# Side-chain replacements in a minibinder for a DUF370 protein

The target is a DUF370 domain-containing protein from Caldicellulosiruptor: MFAHIGEDYVINSAELLVILSWDSFVRSEDNLKILENLKAQDRIVVINDDIKKSIIILEVDGRMYGIISPVSPGTIAKRLLNFNLYFENYLDQE

The starting design is a 92-residue minibinder: SVEIIALFLKNISPGWVDGVASLYPDITAEELRETVEKVQSGRMSPEEAAEKLEDKLPGLDDNIFAIFYKNPDKYFELRKGDNGYPVLVPKN

Predicted structure:
Amino acid sequence: MFAHIGEDYVINSAELLVILSWDSFVRSEDNLKILENLKAQDRIVVINDDIKKSIIILEVDGRMYGIISPVSPGTIAKRLLNFNLYFENYLDQE
Amino acid sequence: SVEIIALFLKNISPGWVDGVASLYPDITAEELRETVEKVQSGRMSPEEAAEKLEDKLPGLDDNIFAIFYKNPDKYFELRKGDNGYPVLVPKN
């Protein structure tokens, strides 16, 4: 399943480990250490410096990546749901 | 919403059940684990389970949300932080 997460970025749910609210994530120093480690490895993308609503952690080929997105966790979930329902309906018509 | 909770129940890593339950005072880890096991084994519909748990998981999609398609408990333990917010604890 795929979802747009801001601008022209798209995520594949097959790579998804977790999506957390940005506001919740940044309230713990332990979470921020994870972010600092990803930044040090050049494995963090900030889509929009002014609007941060979610952090998305992916695993690709054994490597962990983070994306800070201006789209809320709930909106991302709805986009994944809508993609799956749309794709299933298309296959049924054929 | 029921639809988002249903997606969460289908996809939550079983190793994270205790961590998620600790964030929500109205549900026990045993209740959440039993429900997740039924949903993921096909013994209960995700939508029916989500309807039963909706009022026990307030704000899952707005404040604290996780969709798990990989096994995140391979990499992280989920705990409740001292401030009540979710903390990802690396397993090294």
């Amino acid at each position: 399943m795929f979802a747009h997460i801001g601008e022209d970025y798209v995520i594949n749910s097959a790579e998804l480990l977790v999506i957390l609210s940005w506001d919740s994530f940044v309230r713990s120093e332990d979470n921020l250490k994870i972010l600092e480690n990803l930044k040090a490895q050049d494995r963090i993308v900030v889509i929009n410096d002014d609007i941060k609503k979610s952090i998305i952690i992916l695993e690709v080929d054994g490597r962990m990546y983070g994306i800070i997105s201006p789209v809320s966790p709930g909106t991302i979930a709805k986009r994944l749901l809508n993609f799956n329902l749309y794709f299933e309906n298309y296959l049924d018509q054929e | 919403s029921v639809e988002i909770i249903a997606l969460f129940l289908k996809n939550i890593s079983p190793g994270w059940v205790d961590g998620v339950a600790s964030l929500y005072p109205d549900i026990t880890a045993e209740e959440l684990r039993e429900t997740v096991e039924k949903v993921q084994s096909g013994r209960m519909s995700p939508e029916e389970a989500a309807e039963k748990l909706e009022d026990k998981l307030p704000g899952l999609d707005d404040n604290i949300f996780a969709i798990f398609y990989k096994n995140p408990d391979k990499y992280f333990e989920l705990r409740k932080g001292d401030n009540g917010y979710p903390v990802l604890v690396p397993k090294n």

The site spans a largely hydrophobic target strand, Leu17 to Ser21, with nearby Ile57, Glu59 and Met64. Around it, helices present Ser13 to Glu15, residues from Ser24 to Ile34, and Pro73 to Leu81. The binder meets this surface with two helices, a long loop and two strands.

All structures and binding effects described here are computed, and none is measured. Each round applies replacements to the template, the best design so far.

## The long loop and second strand

Round 1 combines Tyr69Leu and Tyr75His in the binder's loop. Tyr69 lies against target Met1 and Ser13, and Tyr75 against target Leu17, Glu59 and Met64. The variant ranks lower and is set aside. Leu69 shifts to target Ala14, while His75 keeps the hydrophobic contacts and hydrogen-bonds to Glu59. The loop also gains contacts with target Leu20 and Ser21, but these perhaps cannot repay the lost tyrosine surface.

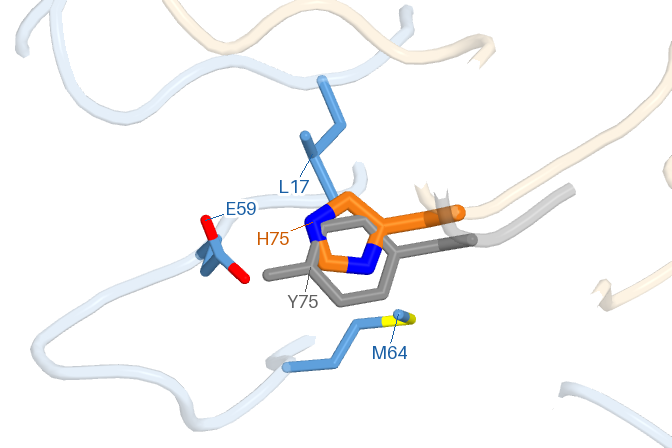
Tyr75His is shown with the old side chain in gray, the new one in orange, and target Leu17, Glu59 and Met64 in blue. The close-ups each come from a single predicted structure, whose polar contacts are dashed; the description keeps to bonds found in a majority of the models.

Round 2 pairs Ile64Ser with Tyr85Val. Loop residue Ile64 has no stable target contact, and Tyr85, on the second strand, rests on target Ser24 and Arg27. Predicted affinity is higher, and this design becomes the template. Ser64 brushes target Ile19, Leu20, Ser21 and Pro73, while Val85 keeps the tyrosine's partners. A smaller residue 64 may let the loop settle against the target strand, although either replacement could be responsible.

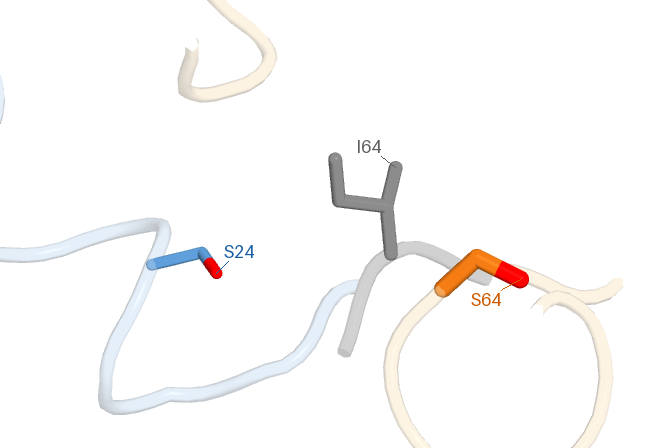
Ile64Ser is shown with target Ser24.

Round 3 introduces Asp61Glu and Tyr75Asp. Loop residue Asp61 shares a backbone hydrogen bond with target Gly74, and Tyr75 covers target Leu17, Glu59 and Met64. The calculation strongly disfavors the pair. No reliable complex emerges, but an aspartate at 75 would remove hydrophobic cover and put negative charge near Glu59, a plausible source of repulsion.

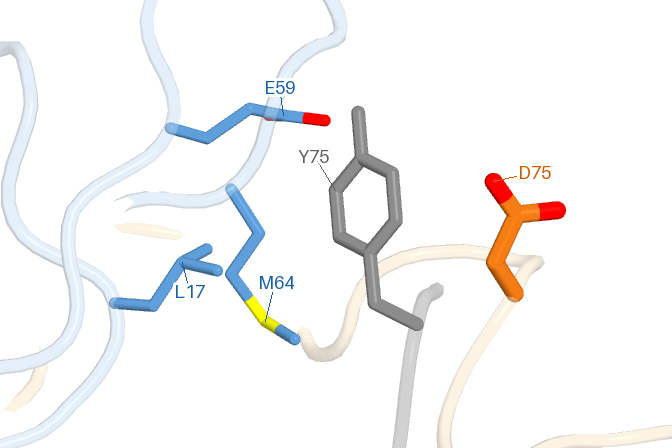
Tyr75Asp appears beside target Leu17, Glu59 and Met64.

## The first helix, with loop and strand contacts

Round 4 tests Ile4Leu and Val85Ala. Ile4, in the first helix, contacts target Ala77 and Lys78, while Val85 contacts target Ser24 and Arg27. The combination is expected to hurt binding. Leu4 retains its partners, whereas Ala85 only grazes Ser24, which suggests that alanine is too short for this surface.

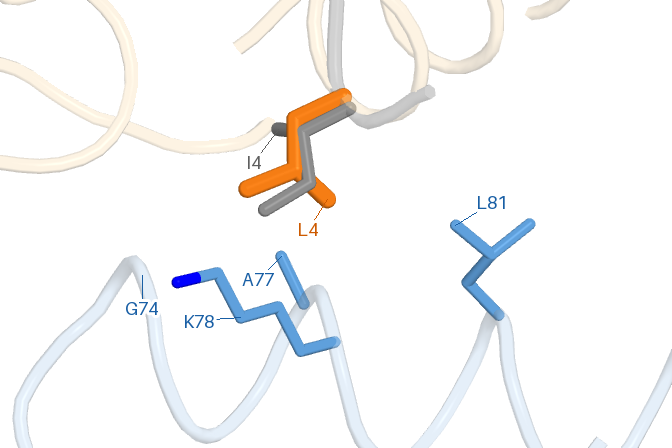
Ile4Leu is shown with target Gly74, Ala77, Lys78 and Leu81.

Round 5 joins Tyr69Leu to Pro72Phe. In this template Tyr69 rests on target Leu17, which Pro72 touches lightly. The design ranks far lower and cannot be placed on the target with confidence. Proline restricts the backbone, so exchanging it for a bulky ring may disturb the loop, adding to any cost of losing the tyrosine.

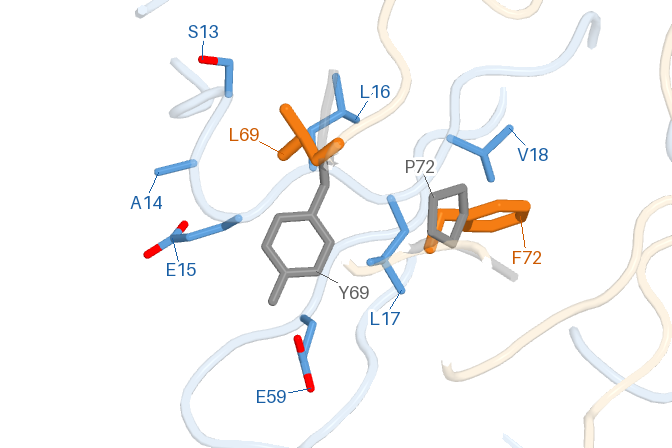
Tyr69Leu and Pro72Phe appear with target Ser13 through Val18 and Glu59.

Round 6 makes Val85Pro and Leu88Ala in the second strand. Val85 meets target Ser24 and Arg27, and Leu88 lies against target Leu20 and Ile34, with its backbone hydrogen-bonded to Asn31. Predicted affinity is much lower, and the binding geometry is uncertain. Proline may distort the strand, and alanine probably leaves the hydrophobic patch uncovered.

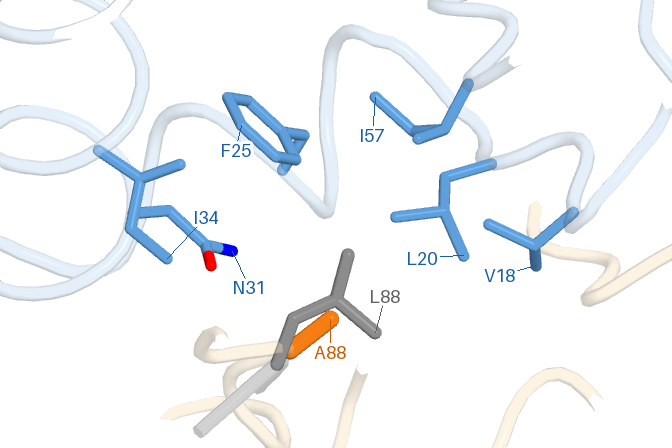
Leu88Ala is shown among target Val18, Leu20, Phe25, Asn31, Ile34 and Ile57.

Round 7 brings Asp61Thr and Ile67Val to the loop. Asp61 bonds to target Gly74, and Ile67 just reaches target Leu17. The ranking is essentially unchanged, so the template stays. Both interactions persist, as might be expected for a bond between backbones and a marginal side-chain contact.

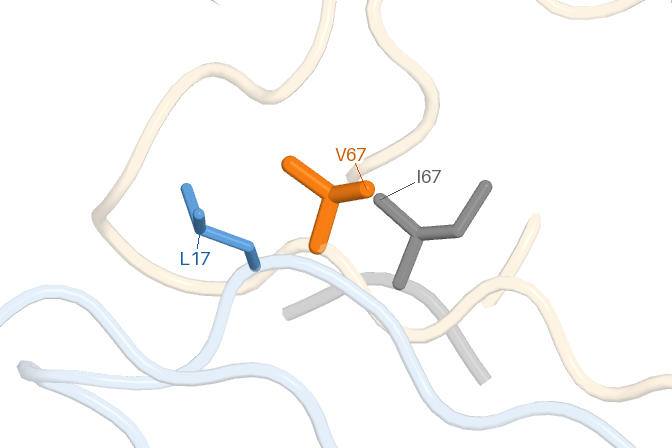
Ile67Val appears beside target Leu17.

## Aromatic and proline contacts

Round 8 combines Tyr69Trp and Phe76Leu. Tyr69 contacts target Leu17, and Phe76, on the first strand, spans target Ile34, Ile57 and Met64. The pair is predicted to impair binding. Trp69 moves to target Met1, Ser13 and Leu16, Leu76 keeps only Met64, and binder Phe65 trades target Leu20 for Ala77. Leucine may be too small to bridge the patch, though the tryptophan could also contribute.

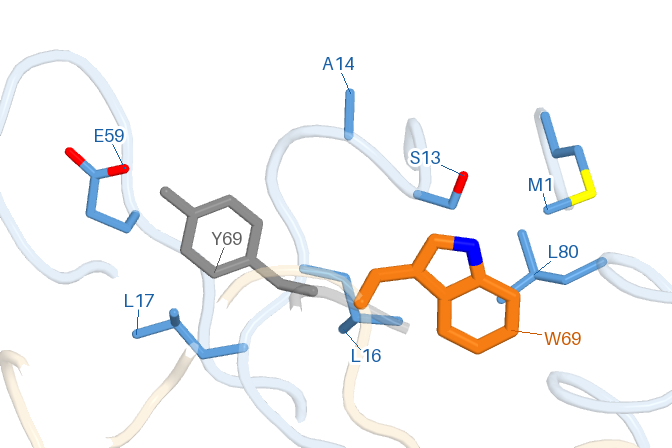
Tyr69Trp is shown with target residues including Met1, Ser13, Leu16 and Leu17.

Round 9 tests Phe65Tyr and Pro86Phe. Both original residues touch target Leu20, and Pro86 also meets target Ser24 and bonds through its backbone to Asn31. The variant ranks far lower, with no dependable model of the complex. An added hydroxyl and a large ring might crowd the nonpolar surroundings of Leu20.

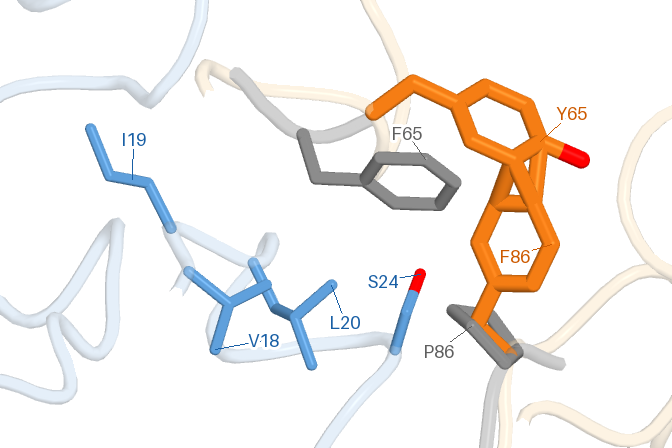
Phe65Tyr and Pro86Phe appear with target Val18, Ile19, Leu20 and Ser24.

Round 10 pairs Leu88Gly with Pro90Leu. Leu88 engages target Leu20, Asn31 and Ile34, and Pro90, further along the strand, also leans on Ile34. The calculation heavily disfavors this design and leaves its placement unresolved. Glycine removes a hydrophobic side chain and loosens the backbone, a likely cost that cannot be separated from the loss of proline.

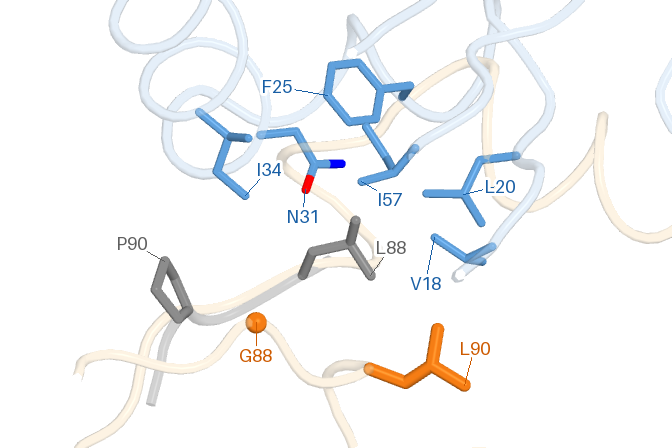
Leu88Gly and Pro90Leu, superimposed on the template's pose, are shown with target residues including Leu20, Asn31 and Ile34.

## Hydrogen bonds at target Ile19 and Arg27

Round 11 introduces Ala66Asp and Tyr69Trp. The backbone of Ala66 pairs with that of target Ile19, and Tyr69 sits on target Leu17. Predicted affinity is far lower. Asp66 loses the bond and only skims target Ile19 to Ser21, Trp69 forms a backbone bond with Leu17, and binder Phe65 leaves target Leu20. A charge beside this hydrophobic strand may push the loop out of register.

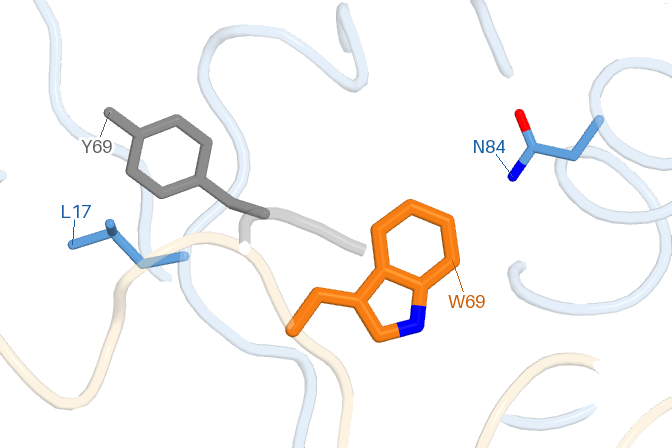
Tyr69Trp appears with target Leu17 and Asn84, with the old binder superimposed on the new pose.

Round 12 makes Tyr69Phe and Asn83Gln. Tyr69 contacts target Leu17, while loop residue Asn83 hydrogen-bonds to the backbone of target Arg27. The design ranks lower. Phe69 now contacts target Ser13, and Gln83 loses the bond, scarcely reaching Arg27. The longer amide may be misaligned, and the missing tyrosine hydroxyl may matter too.

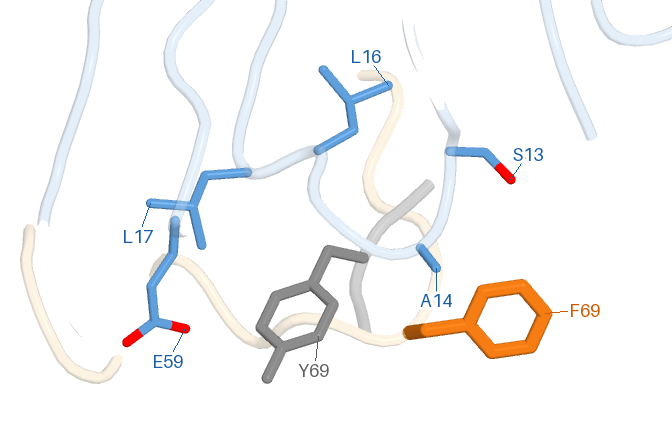
Tyr69Phe is shown with target Ser13, Ala14, Leu16, Leu17 and Glu59.

Round 13 combines Asn83Met and Leu88Gly. Asn83 bonds to target Arg27, and Leu88 engages target Leu20, Asn31 and Ile34. These replacements are expected to hurt binding severely, and no trustworthy arrangement is found. Methionine cannot reproduce the amide's hydrogen bond. Every variant that shortens Leu88 falls sharply, which implicates that side chain, although it is never replaced alone.

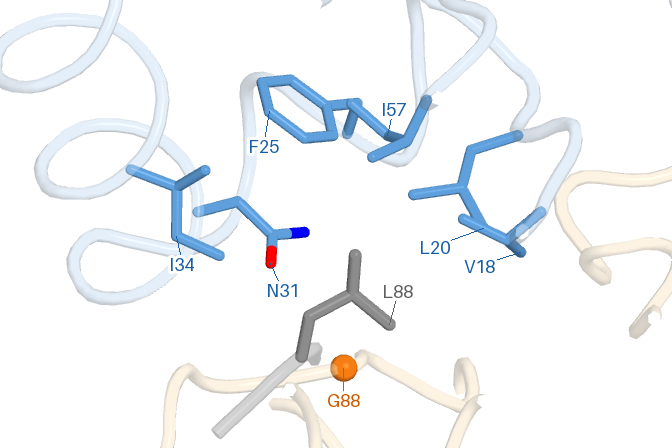
Leu88Gly appears among target Val18, Leu20, Phe25, Asn31, Ile34 and Ile57.

## The central loop and binder helices

Round 14, still built on the round 2 template, tests Ser64Val and Phe68Lys. Ser64 lightly touches target Ile19 to Ser21 and Pro73, while Phe68 lies against target Leu16, Ala77 and Leu80. The pair is predicted to improve binding and is carried forward. Val64 forms a backbone hydrogen bond with target Ile19 and nestles against Ile19, Pro73 and Ala77. Binder Asn63 gains contacts with target Leu20 and Ser21, and binder Lys70 regains target Leu16. Lys68 has no lasting target contact, so better seating around Val64 is the likelier explanation, though removing the phenylalanine may permit it.

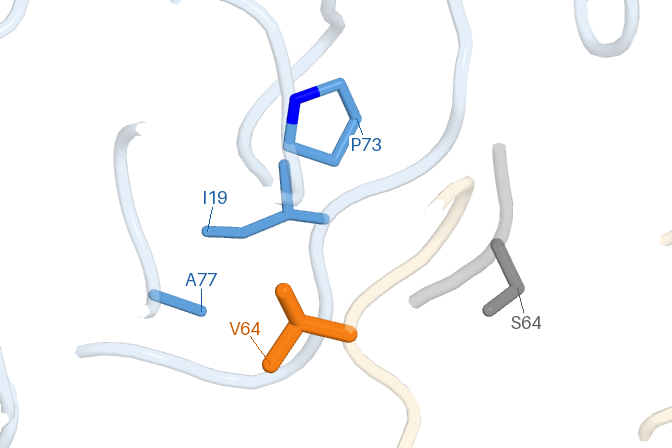
Ser64Val is shown with target Ile19, Pro73 and Ala77, with the old binder superimposed on the new pose.

Round 15 pairs Trp16Phe with Val64Ile. Trp16, in the second helix, covers target Val18, and Val64 meets target Ile19, Pro73 and Ala77. The variant ranks far lower. Phe16 hardly reaches Val18, and Ile64 moves to target Leu20. The backbone bonds to target Ile19 and Ser21 slip by one binder residue, from 64 and 62 to 65 and 63. Isoleucine may be too large for valine's niche, consistent with its lack of contact in the starting design, but the smaller ring at 16 may share the cost.

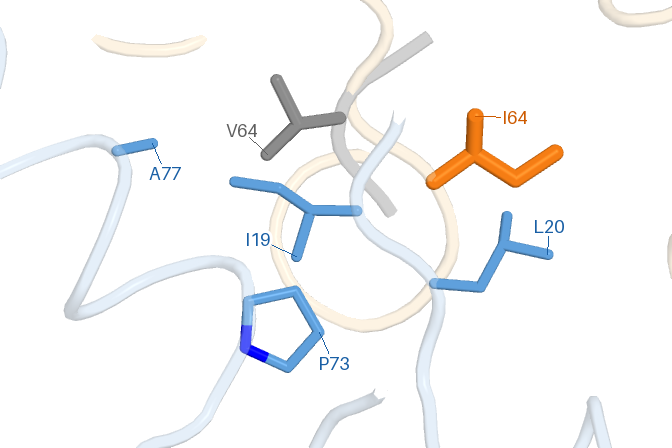
Val64Ile appears with target Ile19, Leu20, Pro73 and Ala77.

Round 16 introduces Ile4Trp and Lys70Phe. Ile4 contacts target Ala77 and Lys78, while Lys70 runs along target Ala14 to Leu17 and forms a salt bridge with Glu59. Predicted affinity is much lower. Trp4 exchanges Lys78 for target Gly74, Phe70 keeps its packing but loses the salt bridge, and the loop's bonds to target Ser21 rearrange. Both lost charge pairing and added bulk are plausible causes.

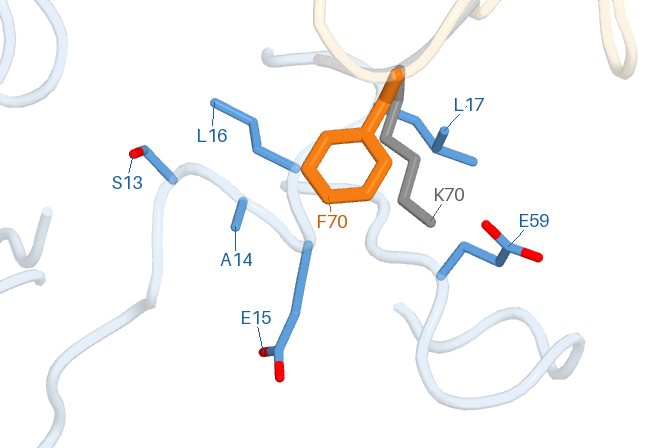
Lys70Phe is shown with target Ser13 through Leu17 and Glu59.

## The interface as a whole

The best design comes from round 14 and ranks far above the start, from which it differs by Ile64Val, Phe68Lys and Tyr85Val. Its interface is predicted with confidence.

Its sequence is: SVEIIALFLKNISPGWVDGVASLYPDITAEELRETVEKVQSGRMSPEEAAEKLEDKLPGLDDNVFAIKYKNPDKYFELRKGDNGVPVLVPKN

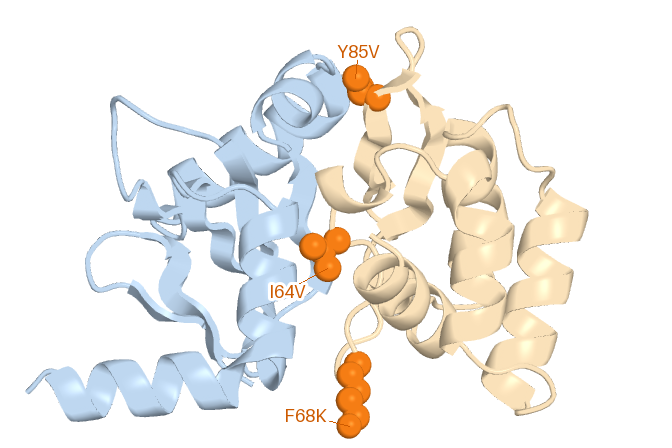
The final complex shows the target in pale blue and the binder in pale orange, with side chains that differ from the start as orange spheres.

The predictions favor a binder loop whose backbone pairs with target Ile19, Ser21 and Gly74, with a compact valine at position 64 against target Ile19, Pro73 and Ala77. Around it, they favor binder Phe65, Pro86 and Leu88 over target Leu20, and binder Phe76 and Pro90 at target Ile34. The preferred binder also keeps Ile4 against the target helix, aromatic residues Trp16, Tyr69 and Tyr75, Lys70 opposite target Glu59, and Asn83 bonded to target Arg27. Valine suffices at binder position 85, lysine is accepted at 68, and threonine at 61 with valine at 67 is tolerated.

Because replacements come in pairs, preferences at single positions remain inferences. The calculation disfavors designs that shorten binder Leu88, put aspartate at 66 or 75, exchange the interface prolines, remove the Lys70 charge, or enlarge position 64 beyond valine.